An aspartate on a helix, its carboxylate ready to accept hydrogen bonds, stood out among the mostly small or nonpolar residues of one surface patch on nucleoside 2-deoxyribosyltransferase from Magnetospirillum sp. UT-4. That patch was the site for a designed nanobody. All structures and binding effects described here came from calculation, and none from experiment.

Target sequence: MGVGTTDWIGGVVKVAVIGSFKQHYPAVKDVIGVFRDAGLHVTSPAGSDLAVAEVDFVRFETDRAEYSDAEIQAVTLCNIFEADAIYVVAPGGYVGRTTCYEIGRIIQAGKPLYVSETIKDLPIQIPSSHVISAVELGIRFAANDVRAFTWDRGSVIADAEARLVVSA

Starting nanobody: QVQLQESGGGLVQPGGSLRLSCAASGDISSALFLGWYRQSPGKQRELVATITKSGIAYHVYSVKGRFTISRENAKNAWYLQMNSLKPEDTGVYYCHAVDASKRQSWGQGTQVTVSS

The two are predicted to dock like this:
Amino acid sequence: MGVGTTDWIGGVVKVAVIGSFKQHYPAVKDVIGVFRDAGLHVTSPAGSDLAVAEVDFVRFETDRAEYSDAEIQAVTLCNIFEADAIYVVAPGGYVGRTTCYEIGRIIQAGKPLYVSETIKDLPIQIPSSHVISAVELGIRFAANDVRAFTWDRGSVIADAEARLVVSA
Amino acid sequence: QVQLQESGGGLVQPGGSLRLSCAASGDISSALFLGWYRQSPGKQRELVATITKSGIAYHVYSVKGRFTISRENAKNAWYLQMNSLKPEDTGVYYCHAVDASKRQSWGQGTQVTVSS
């Protein structure tokens, strides 16, 4: 496989969009559109099947009937982890159980994480520097400005997290 | 590089309206983002509204329902209709564009002052 001069997927910021898709599909759809308009590669959700109004959200059901919920979640997590950064769509501060789990995995992996607004149903508090609109983040990522996820300096949380998260 | 020029700023009483215009020196139809930012004294420049290439409009919470961004590709222009203005809206308003090559352009700014 040759490295072509035109295959710059690694040079384009890859972003995954997560959230409660069933509850917040219009917001998720808009965010995906903003990121694609910014020229970013959206790794999850994959494809435009999620743009279907009314959604069966057979969304992941259109993937494979034979996959269990756990298998679907595992594949979804792989797509999320392909991204350079993850964006959480949280209208009203709500993300749900599945998204909380994903956030925990993302933070432990040391991947950059940003949220659309302060999350109320997460047992940790995302730093205000990582609360940002999709538009502002899209502009930043179009310029390849992806910043590491960091806790508020000098806090008990930052000290504890330093002992848990190993630099990649 | 596209040059941007704002117009339509001024002094207005609370509850009043203004319409800002941004004129670009070249074609804007392929721009990724067209937007408006503002800067209050002593604060950083902040996003007010933006409209994407595909027409997705975003307005920050503090102006949602009062301000409306729109674009007119044929005239190489975009606009910010500002209704129900409040003293908090006072600041220098800058138009902003991100072109298809991801380069950013800024206008020189236009003053909006909302005071009785």

Numbering runs sequentially along each chain, without an antibody scheme. Each step made replacements in the incumbent, the best design up to that point, and was compared with it.

## Step 1: F33E

With F33E, predicted binding was far weaker. The nanobody's F33, in CDR1, had rested against the target's V34, A38, V135, G138 and I139, a nonpolar patch spanning two helices. The variant could not be placed reliably, plausibly because a carboxylate would shed water there without finding a polar partner.

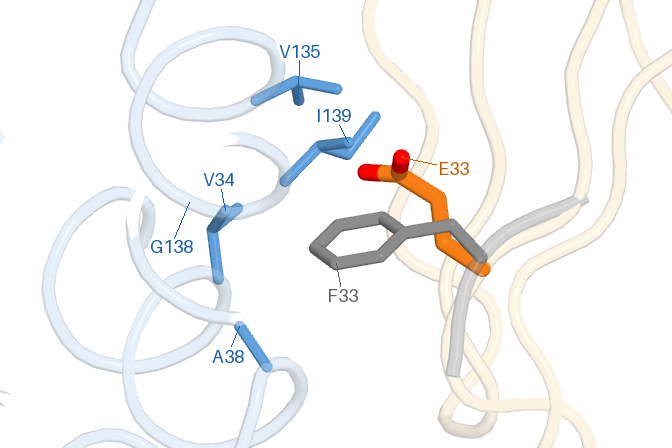
F33E, laid onto the earlier pose, with the old side chain gray, the new one orange, and target residues V34, A38, V135, G138 and I139 blue. Throughout, dashed lines are the polar contacts of just the one model drawn; the discussion ignores those that don't recur across predictions.

## Step 2: F33L, T52R and K53H

The combination of F33L, T52R and K53H ranked far worse. Besides removing the ring, it altered CDR2, where T52 had hydrogen-bonded to the target's aspartate, D37, and K53 had only grazed it. No dependable pose emerged, and the loss could not be apportioned among the replacements.

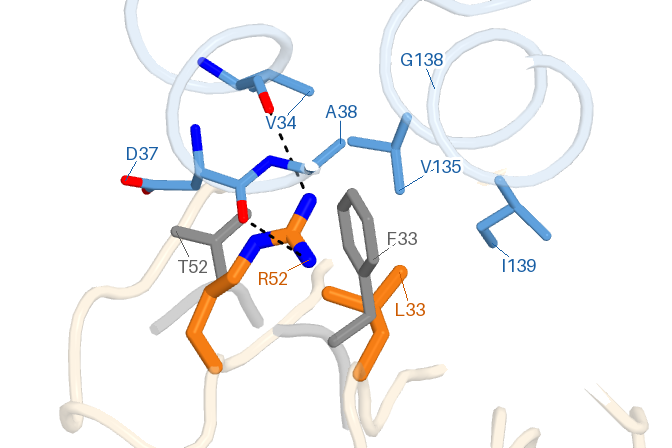
F33L and T52R with target residues V34, D37, A38, V135, G138 and I139.

## Step 3: I56V, Y58K and K102L

Together, I56V, Y58K and K102L made the design much less likely to bind, by the model. In CDR2, I56 had lain against the target's G33 and V34, and Y58 against V34 and V135; K102 in CDR3 had touched the target's A142. The new pose was uncertain. Lost nonpolar coverage may have contributed, but no replacement was tested alone.

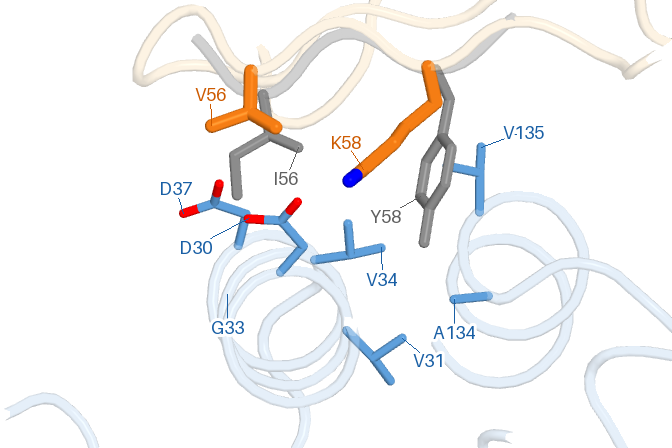
Y58K and I56V, laid onto the earlier pose, with target residues D30, V31, G33, V34, D37, A134 and V135.

## Step 4: F33L

F33L alone was far inferior by the score. The model found no convincing placement, so this replacement was sufficient for a large loss without its companions from step 2. Leucine kept the nonpolar character, suggesting that the patch also called for the size or flatness of a ring.

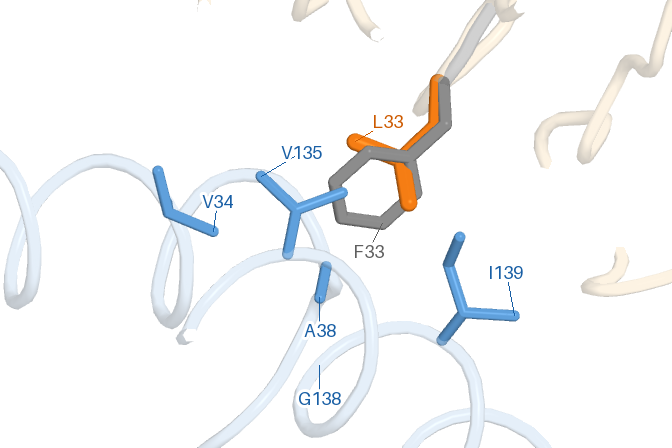
F33L, laid onto the earlier pose, with target residues V34, A38, V135, G138 and I139.

## Step 5: F33I

The F33I variant was predicted to bind much more weakly. Its position on the target was unresolved. Isoleucine branches close to the backbone and probably could not span the two helices as phenylalanine had.

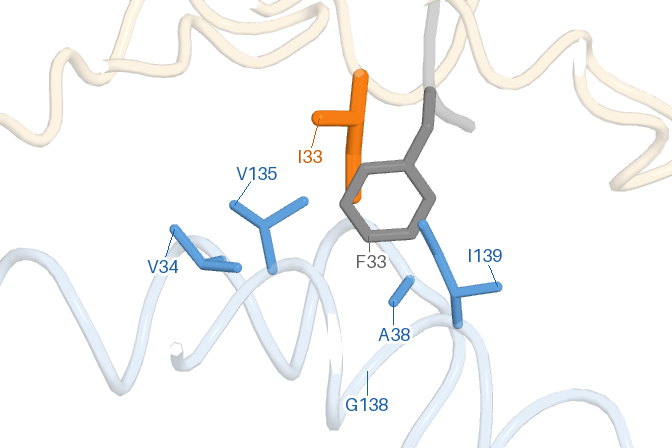
F33I with target residues V34, A38, V135, G138 and I139.

## Step 6: T52S

T52S ranked worse. The nanobody's threonine had both hydrogen-bonded to the target's D37 and nestled against it, whereas the variant had no trustworthy pose. Serine kept the hydroxyl, so the missing methyl may have supplied packing or held that hydroxyl in position.

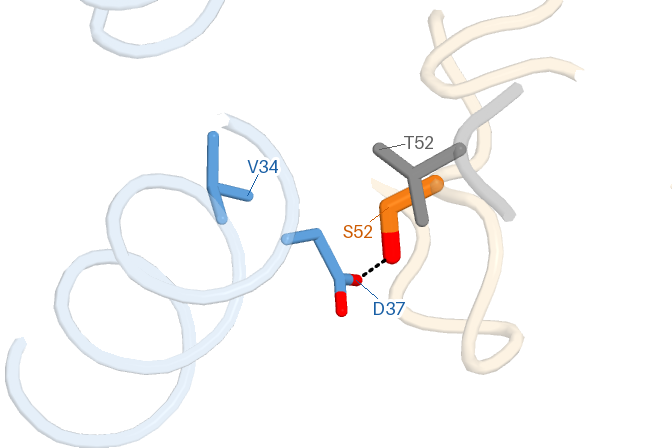
T52S with target residues V34 and D37.

## Step 7: F33P, S54G and Y58H

Predicted binding became far weaker with F33P, S54G and Y58H. The set removed the CDR1 ring, shrank the aromatic beside the target's V34 and V135, and deleted the hydroxyl of the nanobody's S54, which had hydrogen-bonded to D37 through both side chain and backbone. With no reliable pose, their separate effects remained unknown.

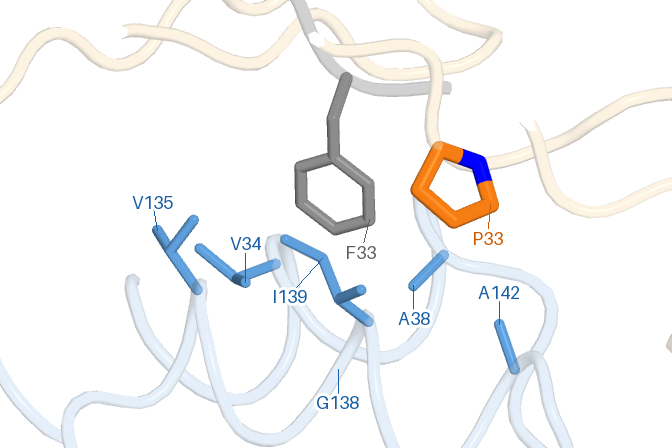
F33P with target residues V34, A38, V135, G138, I139 and A142.

## Step 8: A31S, L32R and K102R

The design carrying A31S, L32R and K102R was superior by the score and became the incumbent. In CDR1, L32 had touched only the target's A38; R32 kept that contact, lay along D37 and hydrogen-bonded to its backbone. Arginine's long stem and terminal donors suited such a mixed surface.

R102 touched the target's A142 as lysine had, and the nanobody's position 31 made no lasting contact before or after. The new bond was a plausible source of the gain, though no variant isolated it.

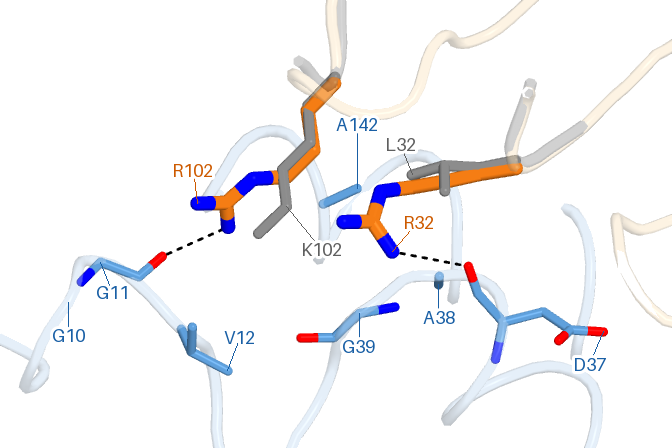
K102R and L32R with target residues G10, G11, V12, D37, A38, G39 and A142.

## Step 9: F33P

On the new incumbent, F33P ranked far worse. The nanobody's F33 had still covered the same nonpolar patch, and with proline the complex could not be modelled with confidence. Proline offered little reach and may also have distorted CDR1.

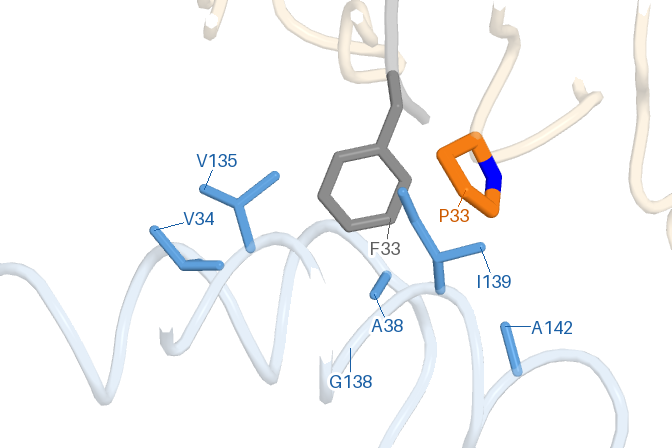
F33P with target residues V34, A38, V135, G138, I139 and A142.

## Step 10: Y58W

With Y58W, the nanobody was predicted to bind more tightly, and the replacement was carried forward. Y58 had by then lain against the target's S133 and V135, and tryptophan met the same residues, perhaps covering them more fully with its larger ring system. Elsewhere, the nanobody's R102 gained a hydrogen bond to the backbone of A142, so part of the benefit may have been indirect.

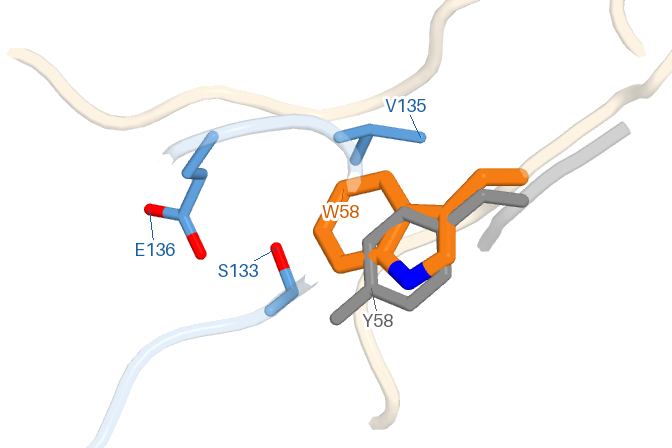
Y58W with target residues S133, V135 and E136.

## Step 11: S54D

S54D left the design far less likely to bind, by the model. The new aspartate still touched the target's D37, but serine's hydrogen bonds were gone and two negative charges sat close together. Repulsion and lost bonding probably both contributed.

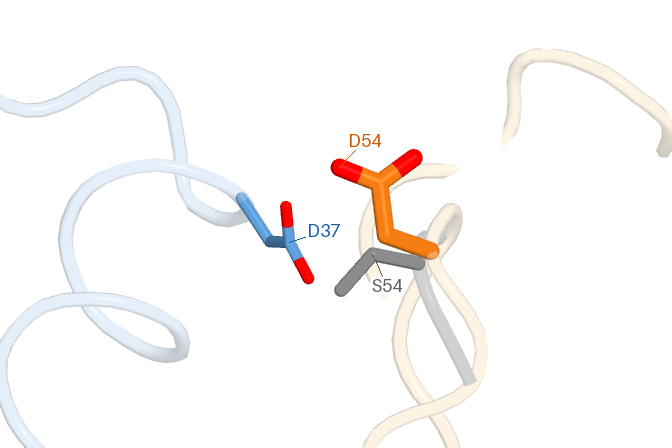
S54D with target residue D37.

## Step 12: F33A

For F33A, predicted binding was much weaker. No credible pose was found. A lone methyl would have left most of the surface between the target's V34 and I139 uncovered.

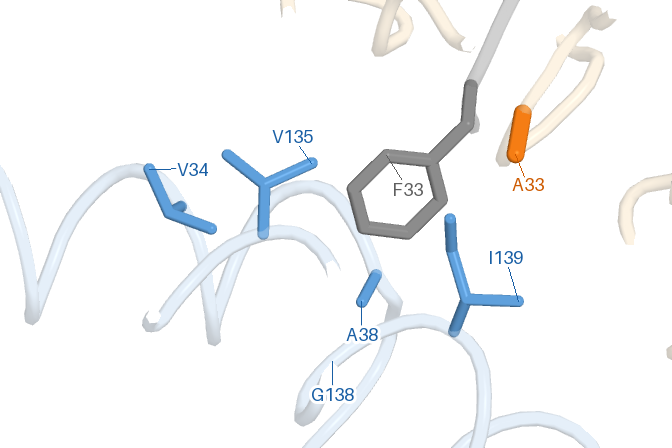
F33A with target residues V34, A38, V135, G138 and I139.

## Step 13: R32V, F33Y and K53H

The set of R32V, F33Y and K53H was far inferior by the score. The nanobody's V32 lost arginine's hydrogen bond and merely brushed the target's A38 and A142, while H53 gave up lysine's contact with D37. Y33 kept A38, G138 and I139 but exchanged V34 and V135 for A142.

Other nanobody residues shifted too: T50 moved from V135 to I139, L47 reached I139, V98 reached A142, and I56 and W58 lost the target's G33 and S133, respectively. The nanobody seemed to have slid along the site, though tyrosine's hydroxyl could not be singled out as the cause.

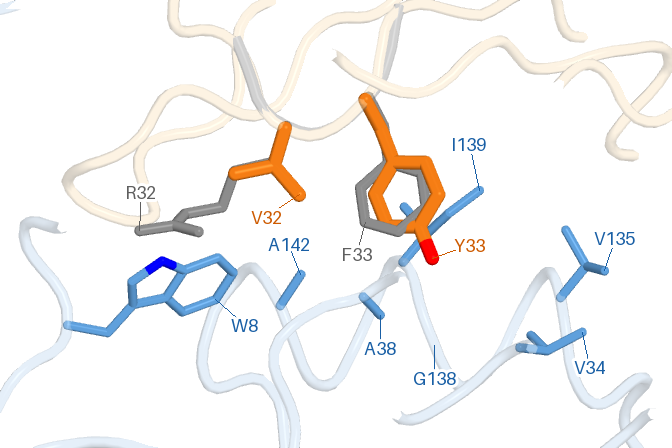
F33Y and R32V, with the old binder laid onto the new pose, beside target residues W8, V34, A38, V135, G138, I139 and A142.

## Step 14: T52Q, S54R and I56N

With T52Q, S54R and I56N, the design ranked worse. R54 formed a salt bridge with the target's D37, but the hydrogen bonds that T52 and S54 had made to it disappeared. Q52 instead touched the target's V34 and bonded to its backbone.

N56 scarcely reached V34, which isoleucine had covered along with the target's G33. The nanobody's F33 also lost V34, while L47 gained I139. The new interactions apparently did not repay the loss of the compact original arrangement.

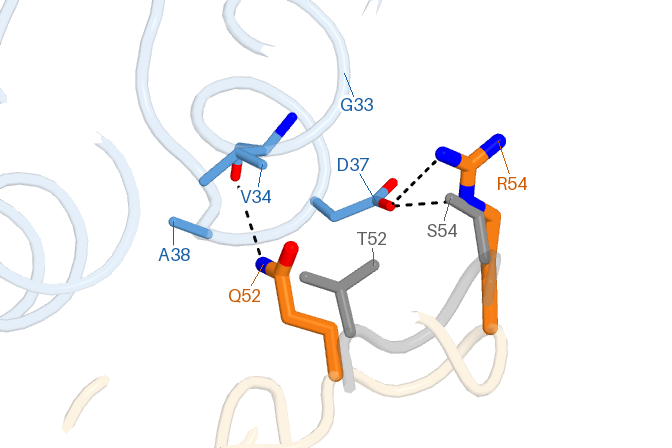
T52Q and S54R with target residues G33, V34, D37 and A38.

## Step 15: F33V

The F33V variant was predicted to bind far more weakly. Its placement was unreliable, and short, branched valine presumably left the target's nonpolar patch poorly covered, like the other aliphatic side chains tried there.

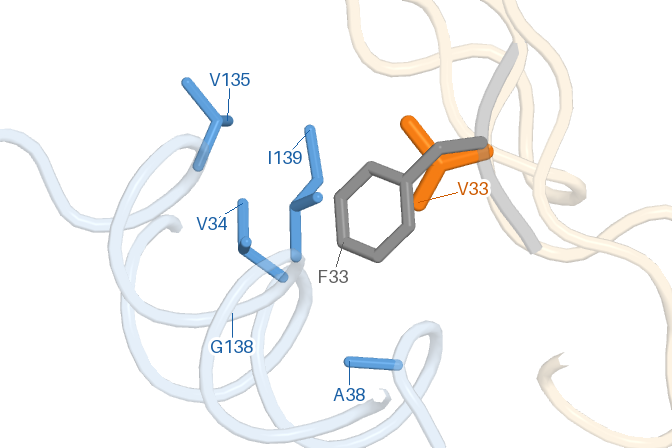
F33V, laid onto the earlier pose, with target residues V34, A38, V135, G138 and I139.

## The resulting design and its site

The best design was the incumbent from step 10, carrying A31S, L32R, Y58W and K102R. It ranked far better than the start, and its interface was predicted with confidence.

Final nanobody: QVQLQESGGGLVQPGGSLRLSCAASGDISSSRFLGWYRQSPGKQRELVATITKSGIAWHVYSVKGRFTISRENAKNAWYLQMNSLKPEDTGVYYCHAVDASRRQSWGQGTQVTVSS

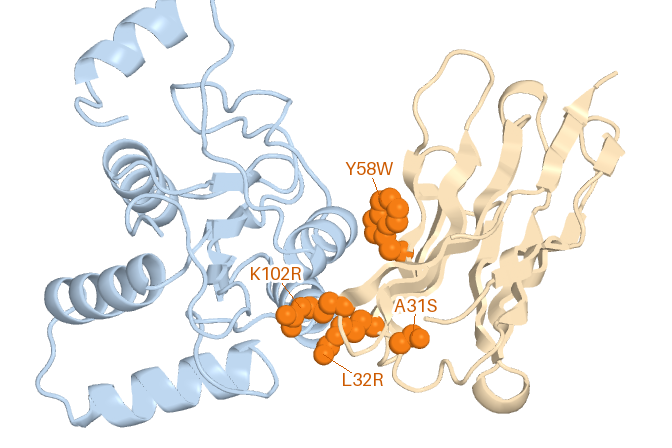
The whole final complex, with the target pale blue, the binder pale orange, and side chains that differ from the start as orange spheres.

The predictions favored phenylalanine at nanobody position 33, over the target's V34, A38, V135, G138 and I139, and small hydroxyl-bearing residues, T52 and S54, bonded to D37. Beside these, they favored tryptophan at 58 against S133 and V135, with nonpolar I56 retained over the target's G33 and V34. Arginines at nanobody positions 32 and 102, introduced together, reached target backbone: R32 at D37, and R102 at G11 and A142.

They disfavored aliphatic or acidic replacements at 33, trimming T52 to serine, and a negative charge at 54. Longer side chains at 52 and 54 also fared poorly, although these were tried only in combinations.